Student: The target is mouse B box and SPRY domain-containing protein (Bspry): SPLLTQLWAASVLGSLSGVEEVLIDERTVSPLLHLSEDRRTLTFIAKKSKVCSDEPERFDHWPNALAATAFQTGLHAWIVNVKHSCAYKVGVASDQLPRKGSGNDCRLGHNAFSWVFSRYDQEFCFSHNGYHEPLPLLRCPAQLGMLLDLQAGELVFYEPASGTVLHIHRASFPQVLFPVFAVADQLISIVRGPLAT

The starting binder is a nanobody: EVQLVESGGGLVQPGGSLRLSCAASGFTFSRYAMSWVRQAPGKGLEWIGRIYSGGSTSYNPSLKSLVTISRDNSKNTLYLQMNSLRAEDTATYYCARDTGEWYDSSPEYFDYWGQGTTVTVSS

The predicted pose of the binder on its target:
């Protein structure tokens, strides 16, 4: 039930050092984005800047990026600071997500390879495979937490400060998932996790 | 019946300034992002910038230093301030209701457009 999931998420994340170190894979970053030196902040620059290299993995039209770490089993959590942006998408994508072109195949939420929480202005949605579920949030979250349980087939979006669950998506996920990001207004930043051991 | 009506265009000398207005009606203006777009004669559409319902802005980087977008939600009015105008700024200027996911000037993301107001920069 939603209440039980909220209690579980708050208990797990409040007691866990399990918020992971998630870093952006520079090779994937769209030329519409600038990636910070610490690989955590994506800034939208509106017009293509110089592209350092032409990588097969690089998104070339949509302002997307993938994390370097893929998830294959288990329970994973990461947090994104979204307080500065009125236009972003965050979630997970399959390694099969195409990188090139202006079509919906590379547009997060508009294909079978991506599952995202999105914001545009005051509108929030969860999107997958071209289906867009409006989320009637009363306030814009400053941080978004993601909790991925690959065994249970659940992707949970929550507000870290309160533990409030904003959305739960249940699916049979593909075996390999990457955290995925898009930003089209100002910036978003991955929150540093606890020290890796 | 969404309507957007631009005004304030006209002839201006190089180096001059001009403020365009867009009067909105038929929808809850304060809930929508709005964009300005221009089209020079014989050219394609050029996105100028966007203002979100809360007032934050995003601009075409090539135009950022020359333009300022603002809105007055109590008057249902969108504004475009242009400074240091040059002959290449001669164009028809449109306001548009911006319902897209986004970052680009694709016409498919602007569901209602004004008729446009013409700005001519000439000595």
């Amino acid at each position: 039930s939603p209440l039980l999931t909220q209690l579980w998420a708050a208990s797990v994340l409040g007691s866990l050092s399990g918020v992971e170190e998630v870093l952006i894979d520079e090779r994937t970053v769209s030329p519409l984005l600038h990636l910070s030196e610490d690989r955590r902040t994506l800034t939208f620059i509106a017009k293509k800047s110089k592209v350092c290299s032409d990588e097969p993995e690089r998104f070339d039209h949509w302002p997307n990026a993938l994390a370097a770490t893929a998830f294959q089993t288990g329970l994973h959590a990461w947090i994104v600071n979204v307080k500065h942006s009125c236009a972003y998408k965050v979630g997970v994508a399959s390694d099969q997500l195409p990188r090139k072109g202006s079509g919906n195949d590379c547009r997060l939420g508009h294909n079978a390879f991506s599952w995202v929480f999105s914001r545009y202005d005051q509108e929030f949605c969860f999107s997958h495979n071209g289906y867009h579920e409006p989320l009637p949030l009363l306030r814009c979250p400053a941080q978004l937490g993601m909790l991925l349980d690959l065994q249970a087939g659940e992707l949970v979006f929550y507000e870290p400060a309160s533990g409030t669950v904003l959305h739960i998506h249940r699916a049979s996920f593909p075996q390999v998932l990457f955290p995925v990001f898009a930003v089209a207004d100002q910036l978003i930043s991955i929150v540093r996790g606890p020290l890796a051991t | 019946e969404v309507q957007l009506v631009e005004s304030g265009g006209g002839l201006v000398q190089p180096g001059g300034s001009l403020r365009l207005s867009c009067a909105a009606s038929g929808f809850t203006f304060s809930r929508y992002a709005m964009s300005w777009v221009r089209q020079a004669p014989g050219k394609g559409l050029e996105w100028i910038g966007r203002i979100y319902s809360g007032g934050s802005t995003s601009y075409n980087p090539s135009l950022k230093s020359l333009v300022t977008i603002s809105r007055d939600n109590s008057k249902n009015t969108l504004y475009l301030q242009m400074n240091s105008l040059r002959a290449e700024d001669t164009a028809t200027y449109y306001c548009a209701r911006d319902t897209g996911e986004w970052y680009d000037s694709s016409p498919e993301y602007f569901d209602y457009w004004g008729q446009g107001t013409t700005v001519t920069v000439s000595s």

Where do they meet?

Tutor: Every structure and binding outcome here is computed, not measured. Numbering runs sequentially along each chain, without an antibody scheme. The binder's CDR1 and CDR2 gather around target Y120 and D121. In CDR3, E101 pairs with target K89 and R107, while W102 and Y103 cover a largely hydrophobic surface around target P63.

Student: Take A to S at position 33, S to N at 56 and S to Y at 58. Is this mutant worse at binding than the incumbent, our best design so far?

Tutor: Yes, it is predicted to be worse. Originally, A33's backbone hydrogen-bonds to target D121, S56 grazes the target and S58 has no steady partner. The mutant cannot be placed reliably, so the cause is unclear.

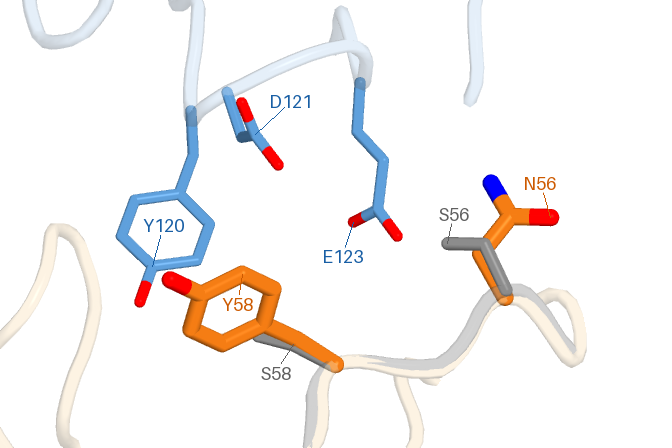
Mutations at 56 (S to N) and 58 (S to Y), with old side chains gray, new ones orange, and target Y120, D121 and E123 blue. The close-ups each come from a single predicted structure, whose polar contacts are dashed; a bond that most other predictions lack is treated as absent in the text.

Student: Is binding diminished by S to W at position 58?

Tutor: Yes, predicted binding is diminished. Tryptophan may be too bulky for this CDR2 position, but there is no dependable pose to check.

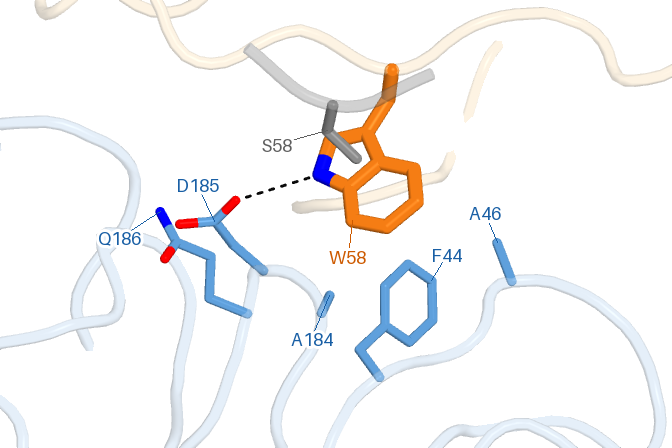
S to W at position 58, with target F44, A46 and D185.

Student: Do R to S at position 31, R to Y at 50 and S to Y at 58 weaken or strengthen binding?

Tutor: Neither; modelled binding is about steady, so the incumbent stays. Position 31 remains marginal, and Y50 preserves the hydrogen bond to target Y120. Y58 reaches target F44, A46, D185 and Q186, but binder P61 leaves target A46 and K47. Gains and losses may cancel.

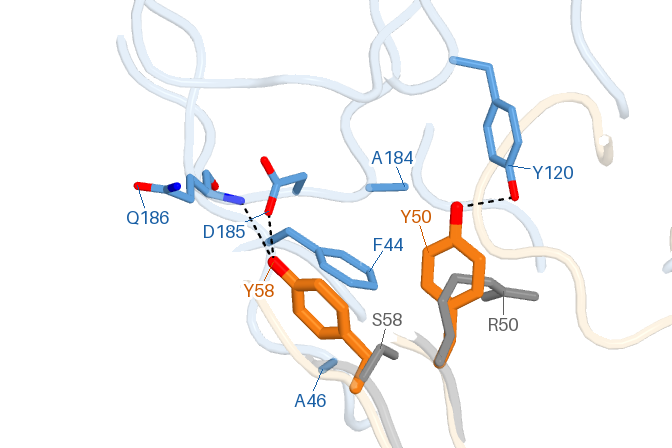
R to Y at position 50 and S to Y at 58, with target F44, Y120 and D185.

Student: With only R to S at position 31 and S to Y at 58, does it bind less well?

Tutor: Probably, the prediction suggests. Neither original residue contributes much contact, and the mutant's uncertain placement offers no explanation.

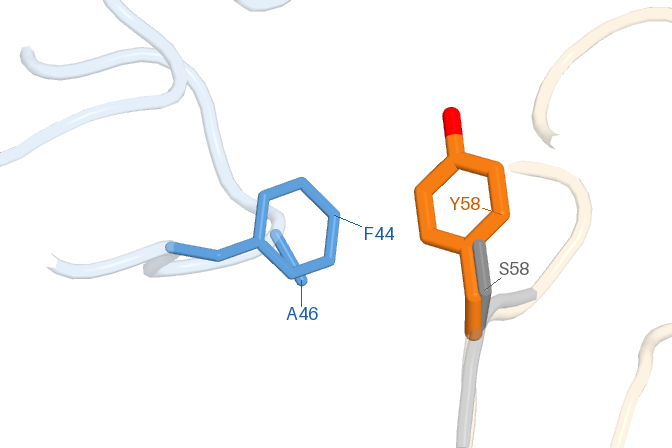
S to Y at position 58, with target F44 and A46.

Student: Would R to S at position 31, S to H at 105 and E to D at 108 strengthen the grip?

Tutor: No, the predicted grip is far weaker. R31 only brushes target D121, the other two lack steady contacts, and no reliable pose emerges to explain the drop.

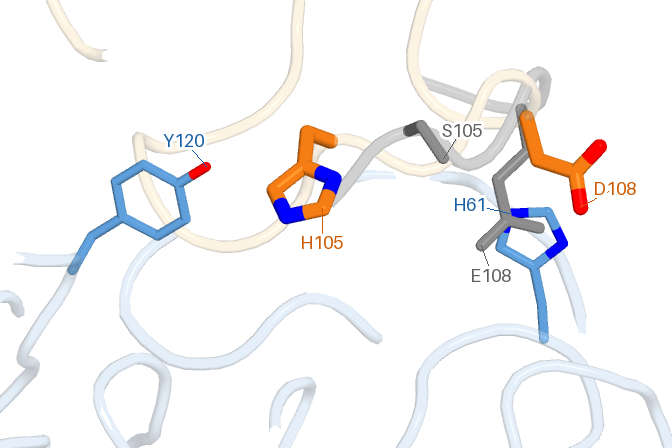
S to H at position 105 and E to D at 108, with target H61 and Y120.

Student: Do S to Y at position 58 and T to R at 99 strengthen the hold?

Tutor: Yes, predicted binding strengthens greatly, making this the incumbent. Y58 lies against target F44 and A46. Where T99 skimmed target Y120, R99 forms a salt bridge with target E123. Earlier Y58 mutants bring no gain, so the charge pair plausibly matters, though R99 is never tested alone.

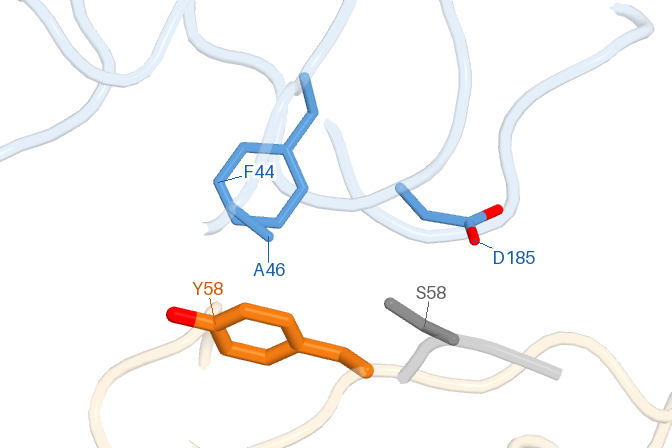
S to Y at position 58, with target F44, A46 and D185.

Student: Is the mutant with K to E at position 64 worse than the incumbent?

Tutor: No, it is predicted to be better and is kept. Neither side chain at this framework position steadily touches the target, so contacts do not explain the gain.

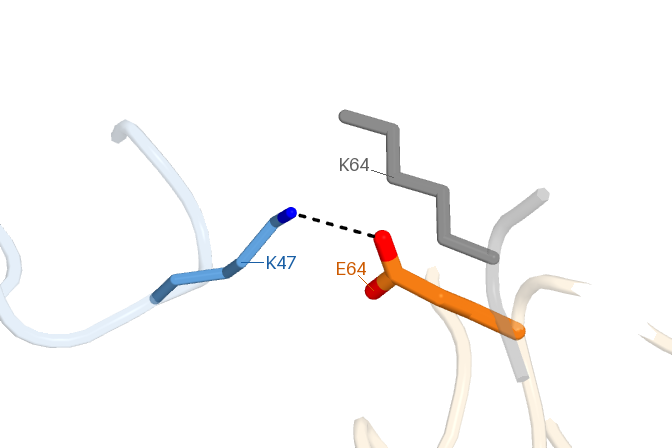
K to E at position 64, with target K47.

Student: Consider S to N at position 56, G to E at 100, E to G at 101, S to L at 105 and P to T at 107. Is binding diminished?

Tutor: No, computed binding is enhanced, and all five carry forward. The glutamate effectively moves one place: E100 takes over the salt bridge to target K89, while G101's backbone hydrogen-bonds to target Y120. N56 keeps serine's bond to target D185, and positions 105 and 107 still lack steady partners. The loop may fit better, but no single mutation earns the credit.

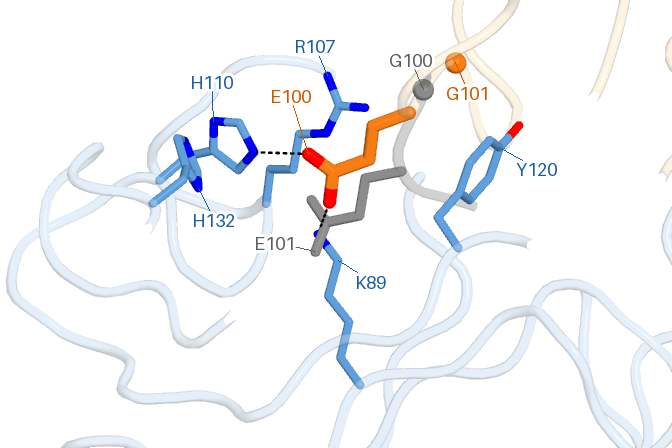
G to E at position 100 and E to G at 101, with target K89, R107 and Y120.

Student: Do Y to N at position 52, R to H at 99 and Y to V at 103 weaken or strengthen binding?

Tutor: They weaken it sharply in the prediction, leaving no trustworthy pose. In the incumbent, Y52 nestles among target C86, A87, Y120 and D121, R99 pairs with target E123, and Y103 touches target L32 and A46. Shorter replacements may fail to reach these partners.

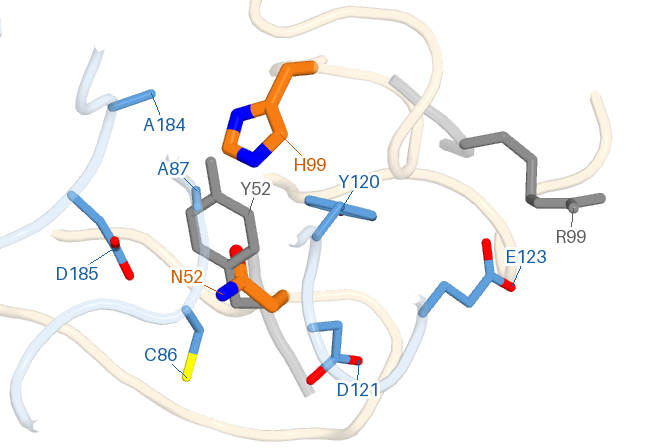
Y to N at position 52 and R to H at 99, with target C86, Y120 and E123.

Student: With Y to L at position 103, D to Y at 104 and L to D at 105, does it bind less well?

Tutor: No, it is expected to bind better and becomes the incumbent. L103 fits against target L32, F44, H61, W62 and P63, a mostly nonpolar patch that should suit leucine. Position 104 gives up its contact with target W62, while D105 gains a hydrogen bond to target H61. Binder E100 adds a salt bridge to target R107.

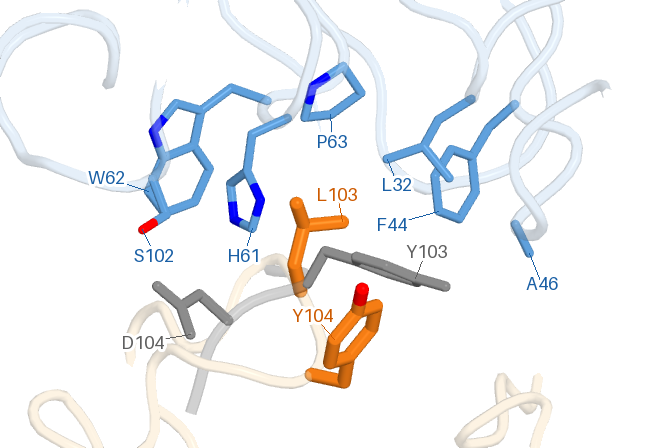
Y to L at position 103 and D to Y at 104, with target L32, F44 and W62.

Student: Would T to P at position 107 strengthen the grip?

Tutor: No, the modelled grip weakens greatly. Neither residue has a steady target contact, yet the binder shifts, losing CDR1's hydrogen bonds to target D121 and Q122. Proline is tolerated in the starting CDR3, but its rigidity may not suit the remodelled loop.

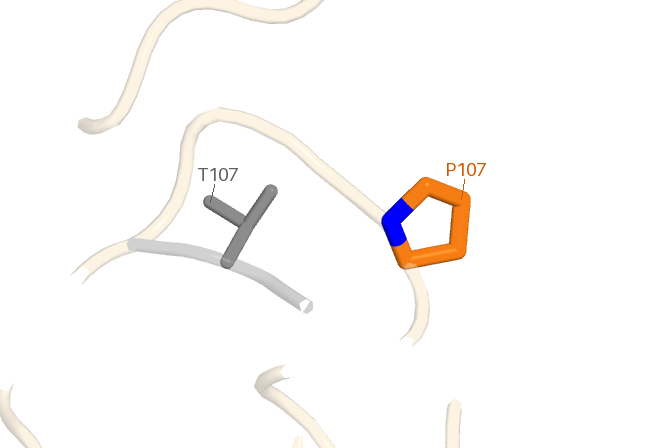
T to P at binder position 107.

Student: Does D to L at position 105 strengthen the hold?

Tutor: No, predicted binding gets weaker. Leucine loses the hydrogen bond to target H61, and binder E100 loses its salt bridge to target R107. This lone reversal suggests that aspartate helps seat the loop.

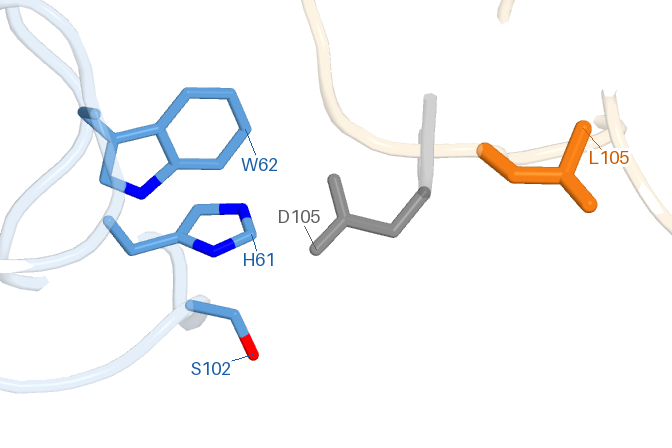
D to L at position 105, with target H61, W62 and S102.

Student: Is binding worse with N to Y at position 56, T to P at 107 and Y to S at 112?

Tutor: Yes, it is predicted to be far worse. Y56 forfeits the hydrogen bond to target D185, while 107 and 112 lack steady contacts before and after. CDR1 loses the same bonds as with proline alone, so proline could account for much of this.

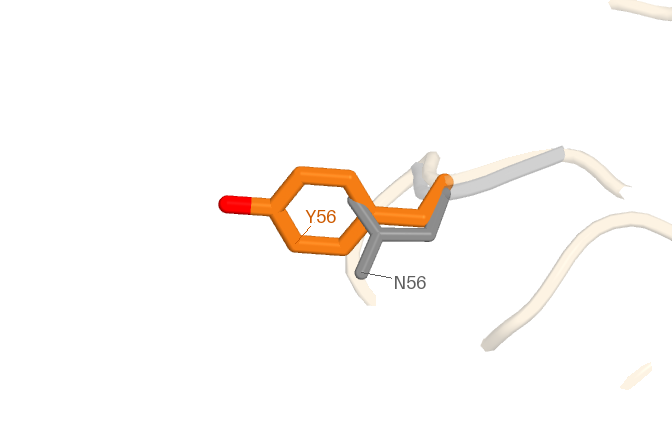
N to Y at binder position 56.

Student: Is binding diminished by D to M at position 98?

Tutor: Yes, computed binding falls steeply. D98 hydrogen-bonds to target Y120, whereas methionine scarcely reaches it. The pose moves and CDR1 bonds break, suggesting that this short polar side chain anchors the binder.

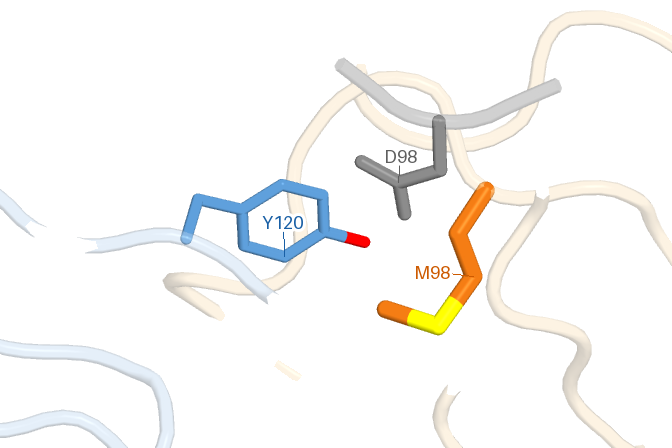
D to M at position 98, with target Y120.

Student: Do S to Y at position 106, T to P at 107 and Y to S at 112 weaken or strengthen binding?

Tutor: They weaken predicted binding. Y106 trades serine's hydrogen bond to target R107 for contacts with target H61 and S102. Positions 107 and 112 remain without partners, and CDR1 again loses bonds, possibly through the proline.

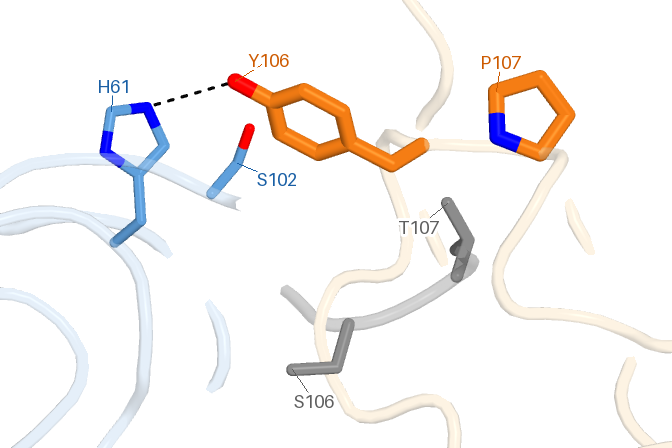
S to Y at position 106 and T to P at 107, with target H61 and S102.

Student: Which design is best overall?

Tutor: The incumbent that introduces L103, Y104 and D105, retaining N56, Y58, E64, R99, E100, G101 and T107. Its interface is confidently modelled, and it is predicted to bind far better than the start: EVQLVESGGGLVQPGGSLRLSCAASGFTFSRYAMSWVRQAPGKGLEWIGRIYSGGNTYYNPSLESLVTISRDNSKNTLYLQMNSLRAEDTATYYCARDREGWLYDSTEYFDYWGQGTTVTVSS

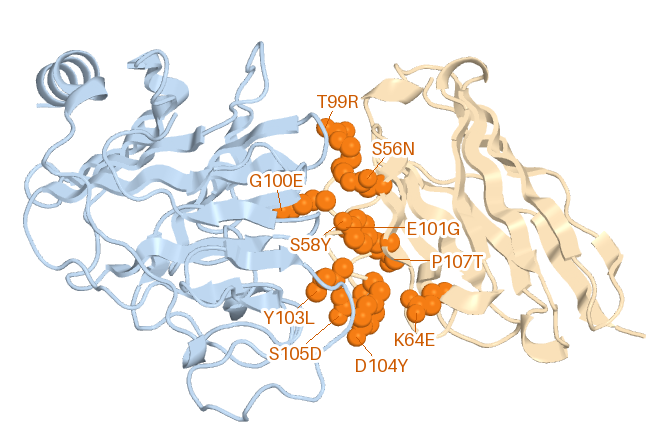
The final complex, with target pale blue, binder pale orange and mutated side chains as orange spheres.

Student: What does this target want from a binder?

Tutor: The predictions favor surrounding target Y120 and D121 with aromatic Y52 and W102, plus hydrogen bonds from D98, S53, position 50 and the A33 backbone. They favor complementary charges: R99 for target E123, and E100 for target K89 and R107. Y58 and L103 cover the hydrophobic surface around target F44, while polar N56 and D105 bond to target D185 and H61, respectively. Glutamate is preferred at binder position 64, for no evident contact reason. The predictions disfavor tryptophan at 58, methionine at 98, leucine replacing D105, shrinking 52, 99 and 103 together, and proline at 107 in the remodelled CDR3.